Designing a minibinder against dihydroneopterin aldolase

The target was 7,8-dihydroneopterin aldolase from Microbacteriaceae, an enzyme of folate biosynthesis. The binder was a helical protein of 80 residues. All structures and binding effects described here came from computation rather than measurement.

Target sequence: MASLDTIQLTGLRVRAHHGVYDFERENGQDFVIDVTVWLDLARAAASDDVSTTIHYGELAESIARAVAGDPVDLIETVAERVATLVLSYPAAERTRVTVHKPDAPISVPFADVAVSIEREQKVPSASGDHATRDDQATRDDHATGARPGRHGSADRADADA

Starting binder: GRSITLKELMELFVKELNKIYKEINAAEKAVEVYFEYLKIMKEQGFSDEEIETFTTFTLNVKRYFEKNPSYEKRLEEERQ

Structure prediction before any mutation:
Amino acid sequence: MASLDTIQLTGLRVRAHHGVYDFERENGQDFVIDVTVWLDLARAAASDDVSTTIHYGELAESIARAVAGDPVDLIETVAERVATLVLSYPAAERTRVTVHKPDAPISVPFADVAVSIEREQKVPSASGDHATRDDQATRDDHATGARPGRHGSADRADADA
Amino acid sequence: GRSITLKELMELFVKELNKIYKEINAAEKAVEVYFEYLKIMKEQGFSDEEIETFTTFTLNVKRYFEKNPSYEKRLEEERQ
Repeated sequence: MASLDTIQLTGLRVRAHHGVYDFERENGQDFVIDVTVWLDLARAAASDDVSTTIHYGELAESIARAVAGDPVDLIETVAERVATLVLSYPAAERTRVTVHKPDAPISVPFADVAVSIEREQKVPSASGDHATRDDQATRDDHATGARPGRHGSADRADADA
Repeated sequence: GRSITLKELMELFVKELNKIYKEINAAEKAVEVYFEYLKIMKEQGFSDEEIETFTTFTLNVKRYFEKNPSYEKRLEEERQ
């Protein structure tokens, strides 16, 4: 079942050293990340239970760490890395990731440059191919259950440090 | 005729600016280097369009370095 509900992180600014030029690797620049995650939020809203959704604070911190390290040449590669990270949460059904490079040293006038990709959750490995898993009493073929994000207060009003 | 392509010239300029922006008074030196390159481009017969492309590139590269100084330069600025 494809959910229409989303969690959105917009304008996540991360200092990193991606780029093809030596000076980009040495000095770095800010990249801005937008992420939309499609998932079923009805269950979390009914139970008021953070374990049934994705903790957006933990997600944001994980994305920031993933973008900050391991320099690469292309922002397409950065976008793919972030999408893979988002889809490591089993609850995530689909994601759109946009990576902005506002300080890009290119030869035309511009306001911004960005790439955007969409990716869908992988087919669950727990489908009926594993007889021993199918013998377990409660396991469904649809292994879309969320791997919970790190625990944190989803209703806390940005008071955490 | 021309002995260097626009792309090669842009690559050389960027390498030179990378060294300059590690120094004090980098912005003034960067302007001086731009005019030296502009002189070379005019002598080698680059078109007005090619010169405009190079100029836009230099402005964006200067903007990058001014917004993204090296770690050593950030430390020096903090001590002052």

The site comprised two stretches of the target. One ran from Y21 to D30, through a short helix bearing F23 and several acidic residues, with R15 on a nearby strand. The other was a largely nonpolar loop from P102 to F110 that included the acidic D103.

The starting binder met the first stretch with V14, N18, K22, Y64, F65 and N68, and the second mainly with T56, F57, N60 and K67. Each variant was compared with the baseline, the best design up to that point, which was initially this starting binder.

The F57R+Y64H+K67R variant was predicted to bind far less avidly than the baseline. It had no reliable pose, so only the old contacts offered clues. Binder F57 had rested on target P105 and S107, Y64 had hydrogen-bonded to the backbone of target F23 and G28, and K67 had paired with target D103. Arginine could preserve that pairing, but charge at 57 and a shorter ring at 64 plausibly fitted poorly.

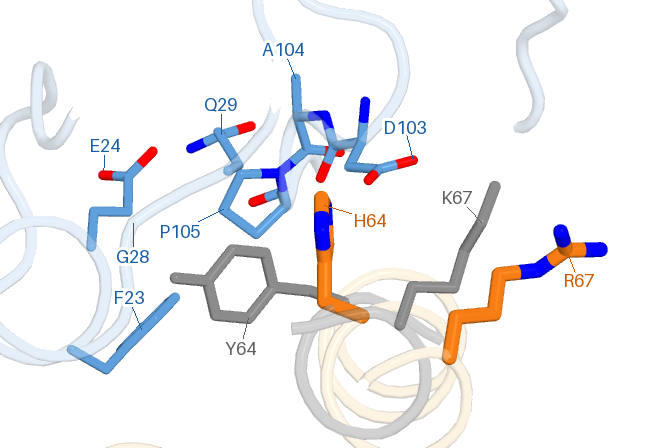
Y64H and K67R superimposed near target F23, G28 and D103, with old side chains gray, new ones orange and target residues blue. These views use one predicted model apiece and draw its polar contacts as dashes; the discussion ignores those that don't recur across predictions.

With K22E+Y64W+N68D, predicted binding came out far weaker, and the model could not place the binder with confidence. Binder K22 had formed a salt bridge with target E26, and N68 had hydrogen-bonded to target R15 and D103. Both new acids might have faced like charges, while tryptophan lacked the hydroxyl of binder Y64.

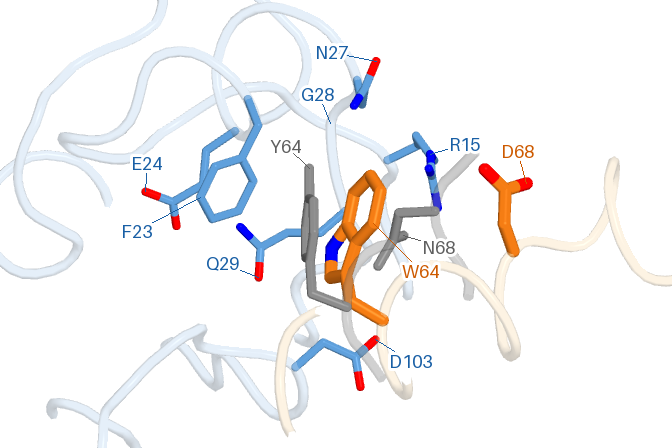
Y64W and N68D beside target R15, F23, G28 and D103.

By the model's reckoning, T53I+T56L+R63K was a weaker binder than the baseline, with an uncertain pose. Binder T56 had lain against target S107, V108 and P109, whereas T53 only grazed target S107 and R63 only grazed target F110. Larger nonpolar side chains may have crowded this loop.

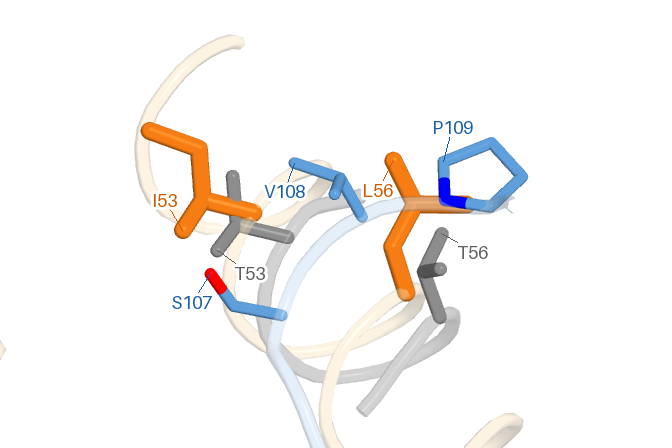
T56L and T53I next to target S107, V108 and P109.

For F57L+N68H+S70D, the computed verdict was strongly detrimental, and no dependable pose emerged. Leucine removed the flat ring that binder F57 had offered target P105, and histidine may not have reproduced the hydrogen bonds of binder N68. Binder S70 had been only marginally in contact with target N27.

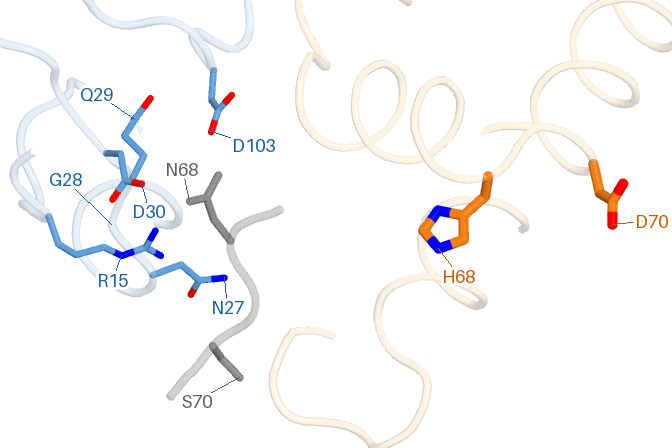
N68H and S70D superimposed near target R15, N27 and D103.

Had F57E+N60Q+K67N gone ahead, the baseline would have remained much the better predicted binder. The variant's placement was unresolved. Binder N60 had hydrogen-bonded to the backbone of target I106 and V108, a geometry that the longer glutamine might miss. The other mutations put an acid where a ring had met target P105 and removed the charge partnering target D103.

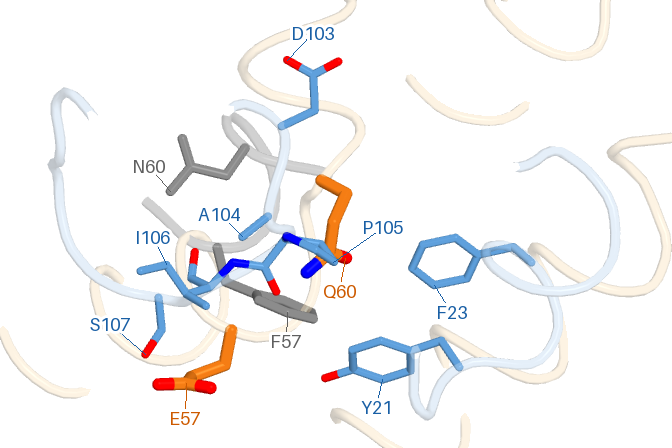
N60Q and F57E superimposed near target P105, I106 and S107.

The N18Q+N68Y+P69K variant was expected to bind far less avidly, and it lacked a trustworthy pose. Binder N18 had touched target F23 and hydrogen-bonded to E26, while binder P69 had just brushed target N27. Tyrosine was probably too bulky to copy the polar links from binder N68 to target R15 and D103, though its effect was not isolated.

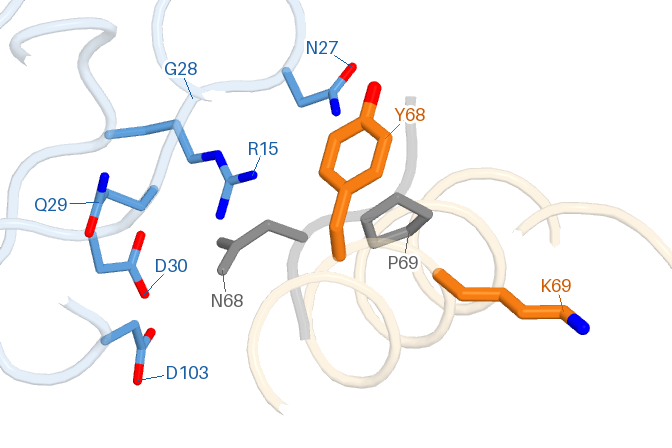
N68Y and P69K beside target R15, N27 and D103.

With F57Y+Y64F+S70V, modelled binding came out much weaker, again without a settled pose. The changes looked conservative, but phenylalanine at binder position 64 had no hydroxyl for hydrogen bonding to the backbone of target F23 and G28. That was a plausible cause, as was the hydroxyl added at 57. Valine replaced a serine with little target contact.

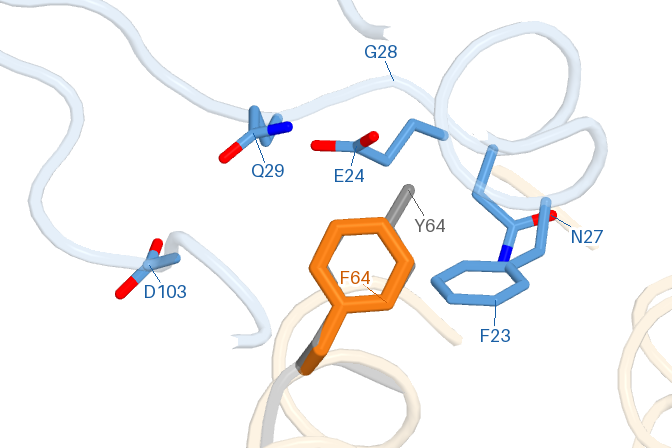
Y64F among target F23, E24, N27, G28 and Q29.

By the model's reckoning, Y21S+Y71P+L75K was a far stronger binder, and it became the baseline. None of the replaced residues had made steady target contact. Now binder S21 sat against target F23 and made a backbone hydrogen bond to N27, binder P71 rested on target E26, and K75 stayed clear.

The neighbors shifted too. Binder L17 took up contact with target F23 as binder V14 lost it. Binder N18 gained contact with target D22 and traded its hydrogen bond to E26 for one to the F23 backbone. Removing bulky tyrosines may have let the binder settle more closely around the target helix.

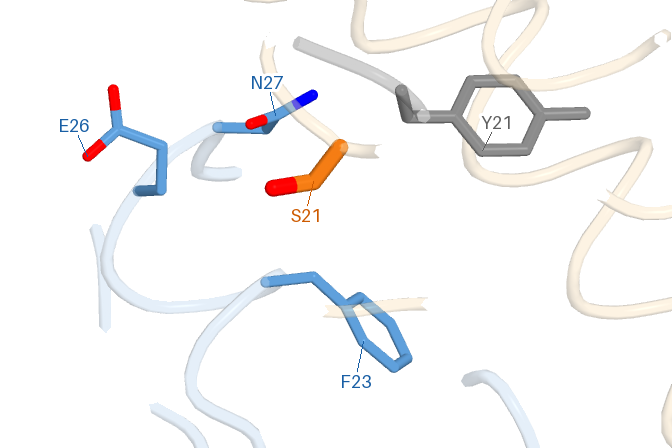
Binder Y21S near target F23, E26 and N27.

For K39E+K73V+E76L, the computed verdict was beneficial, and these mutations were carried forward into a new baseline. None of the three binder positions, in helices 2 and 4, touched the target steadily before or after. The contacts did not explain the gain, although an effect on the binder's own fold was possible.

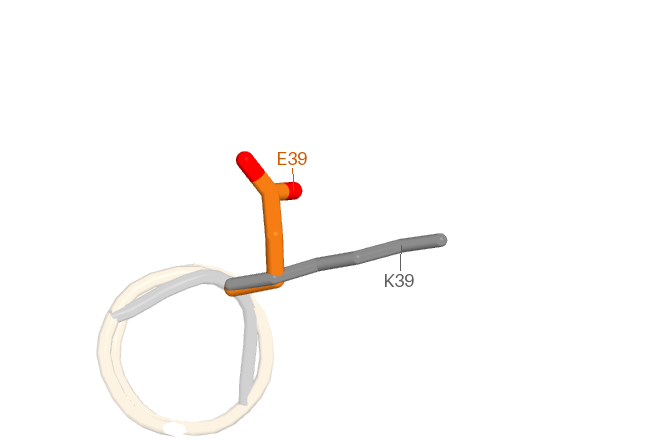
Binder K39E, with no target residue close enough to be drawn.

Had R63S+F65W+R74L gone ahead, the baseline would have stayed far ahead in predicted binding. Binder W65 still met target F23, now joined by V61, but positions 63 and 74 lost touch with the target. Binder S21 lost its hydrogen bond to target N27, binder N60 left target F110, and binder E72 came near the like-charged target E26. The larger ring may have disturbed the fit around F23.

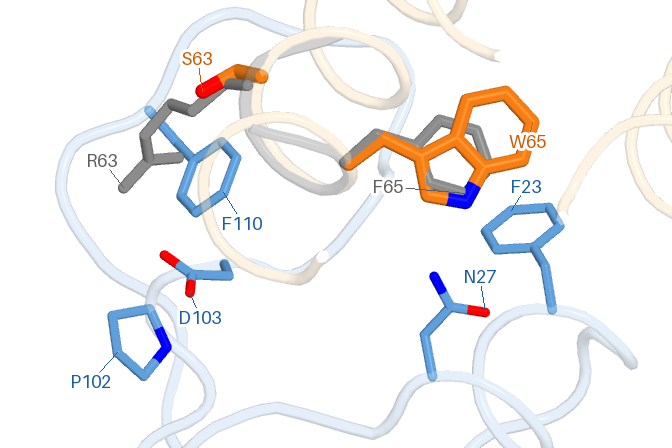
F65W and R63S near target F23, P102 and F110.

The S3T+V33I+R63K variant was predicted to bind about as well as the baseline, which was retained. Binder positions 3 and 33 made no steady target contact in either form. Lysine at 63 gave up the arginine's faint contacts with target P102 and F110, suggesting that these mattered little.

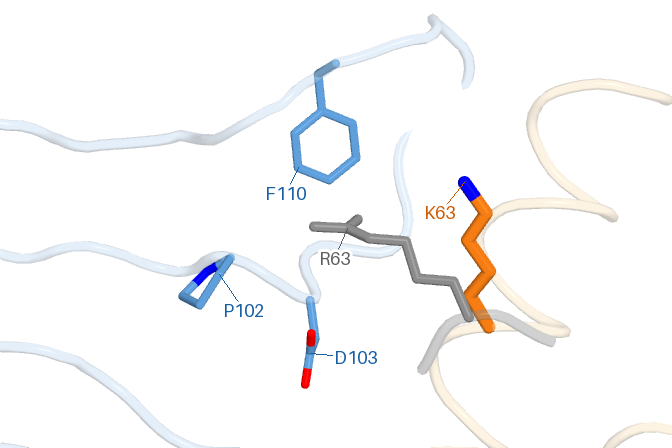
R63K near target P102, D103 and F110.

With F57Y+V61L+K67Y, predicted binding came out far weaker. Binder F57 had covered target Y21, P105, I106 and S107. Tyrosine hydrogen-bonded to target Y21 but no longer packed against it or P105. Binder L61 pressed more fully on target F23 and P105 than valine had, while binder L17 lost F23. Binder Y67 gave up the salt bridge to target D103. The new contacts apparently did not repay these losses.

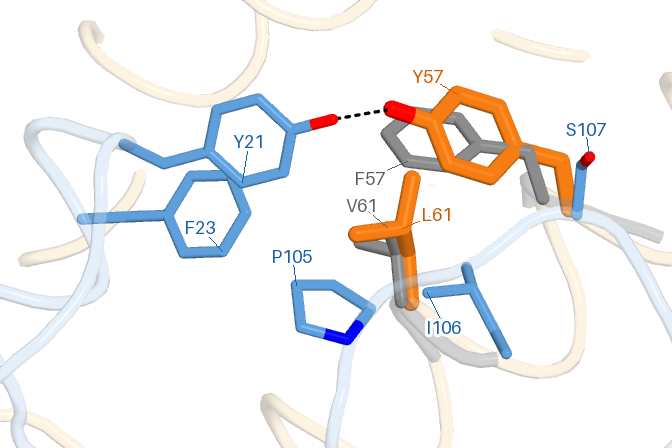
F57Y and V61L beside target Y21, F23, P105 and I106.

By the model's reckoning, N18W+S21Y+R63F was a much weaker binder. Binder W18 spread across target F23, E26 and N27 and hydrogen-bonded to E26, but lost the bond to the F23 backbone. Neither binder Y21 nor F63 held steady contact. Binder V14 replaced L17 on target F23, and binder K22 and Y64 lost target E26 and E24, respectively. This partly restored the starting arrangement, suggesting that bulk here prevented the closer fit.

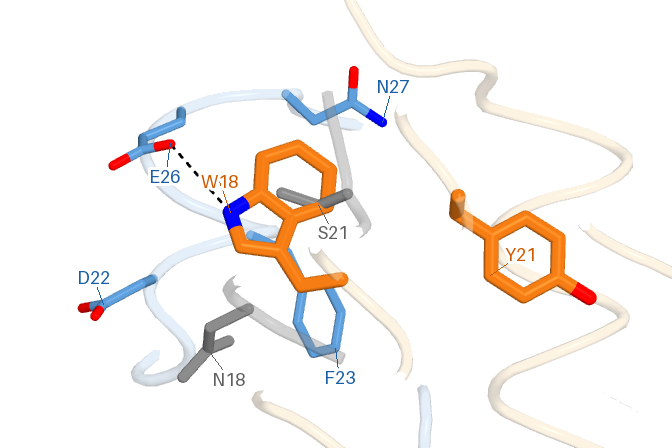
N18W and S21Y near target D22, F23, E26 and N27.

For E11D+S21H+R63K, the computed verdict was detrimental. Binder H21 kept the serine's contacts with target F23 and N27 and added packing on E26 and N27, while D11 and K63 had no steady partners. The contacts gave no clear reason for the decline. Since R63K had been tolerated earlier, suspicion fell on the other two mutations.

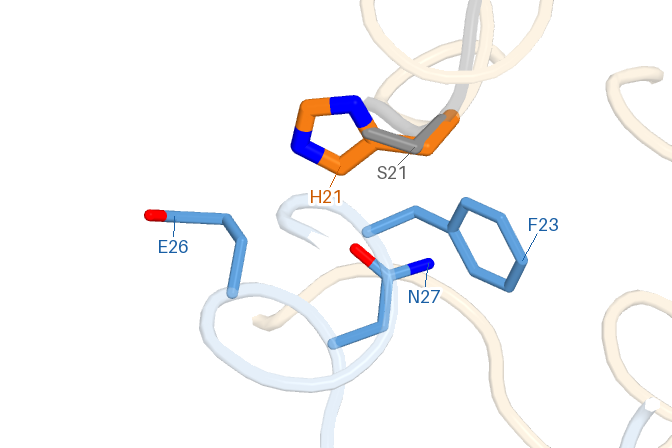
S21H beside target F23, E26 and N27.

Had K22H+T53F+T56Q gone ahead, the baseline would have been the better predicted binder. Binder H22 only skimmed target E26, against which lysine had packed. Binder F53 gained a fuller contact with target S107, but binder Q56 lost target V108 while keeping S107 and P109. A compact threonine may have suited this loop better, in keeping with the earlier T56L variant.

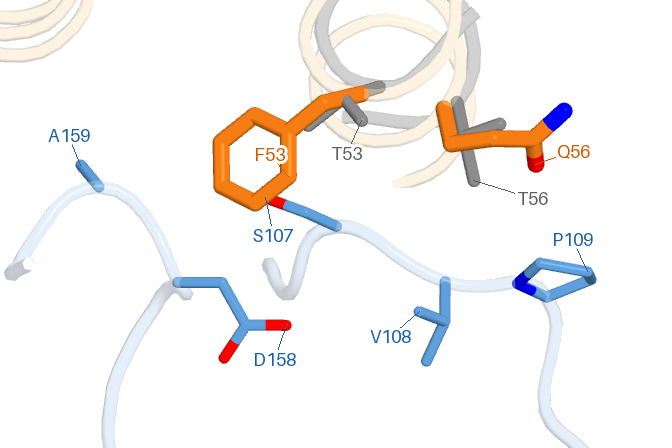
T56Q and T53F near target S107, V108 and P109.

The L17Y+R63M+R74D variant was expected to bind far less avidly. None of the new side chains held the target. Binder positions 17 and 21 both came off target F23, and binder V14 and N18 returned to their starting contacts. Aspartate at 74 might have seemed a natural partner for target R15, yet it formed no salt bridge and lost the packing that arginine had supplied.

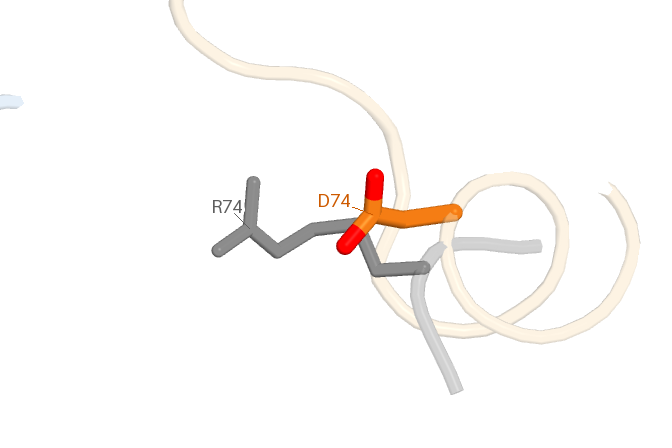
Binder R74D, with no target residue close enough to be drawn.

With V14F+L17I+K22P, modelled binding came out much weaker, and no pose could be trusted. Binder V14, L17 and K22 had rested on target Y21, F23 and E26, respectively. Extra bulk, altered branching and a rigid proline could each have upset the seating of binder helix 1.

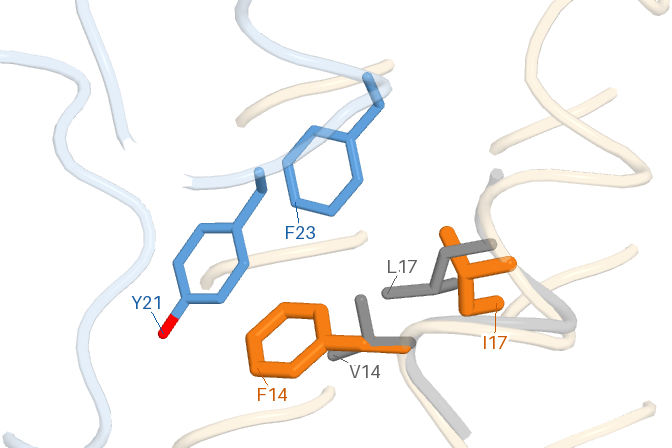
V14F and L17I next to target Y21 and F23.

By the model's reckoning, F57E+F65W+K67Y was a far weaker binder, with no well-defined pose. It replaced the binder ring covering target Y21 and P105 with an acid, enlarged the ring against target F23, and removed the salt bridge to target D103. Each mutation had already appeared in another poorly ranked variant, though never alone.

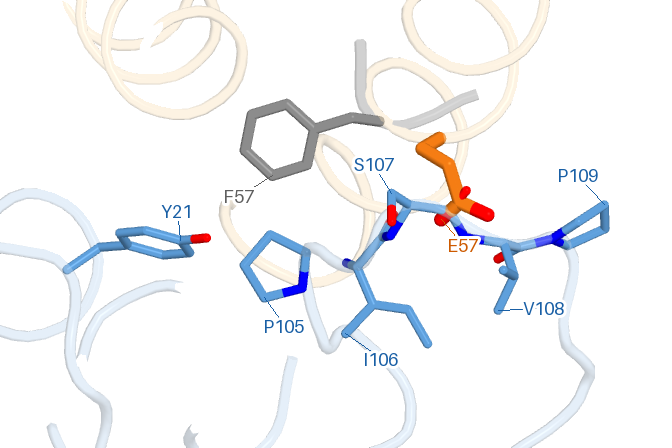
F57E superimposed near target Y21, P105, I106 and S107.

The best design overall carried Y21S+Y71P+L75K and K39E+K73V+E76L. It was predicted to bind far better than the starting binder, with a confidently modelled interface.

Final binder: GRSITLKELMELFVKELNKISKEINAAEKAVEVYFEYLEIMKEQGFSDEEIETFTTFTLNVKRYFEKNPSPEVRKLEERQ

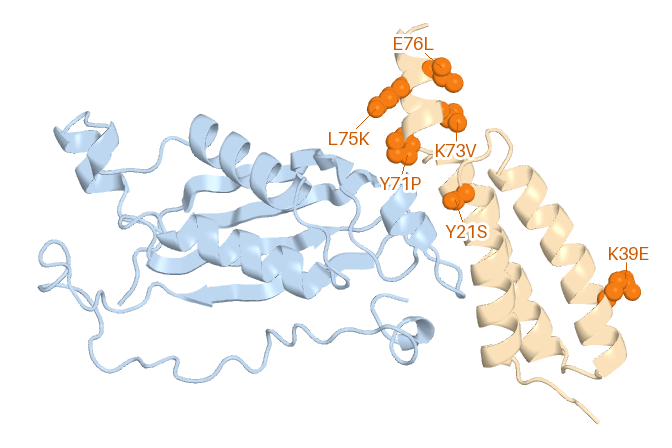
The final complex, with the target pale blue, the binder pale orange and side chains that differ from the start as orange spheres.

Because mutations always came in groups, the lessons for individual positions remained inferences. Around target F23, the predictions favored a close fit from binder L17, a small serine at 21 and phenylalanine at 65. Nearby, binder V14 met target Y21, N18 bonded to the target backbone, and K22 and P71 rested on target E26. Binder Y64 supplied both a ring for packing and a hydroxyl for backbone hydrogen bonds.

Along the target's P102 to F110 loop, the predictions favored a compact threonine at binder position 56, a nonpolar phenylalanine at 57 and a short amide at 60. They also favored lysine at 67 for target D103, and asparagine at 68 to link target R15 and D103. Binder R74 stayed against target R15 despite their like charges, while position 63 tolerated lysine.

The changes to avoid, on these predictions, were added bulk at binder positions 14, 17, 18, 21 and 65, charge at 57, and any replacement that sacrificed the hydrogen bonds of N60, Y64 and N68 or the salt bridge of K67.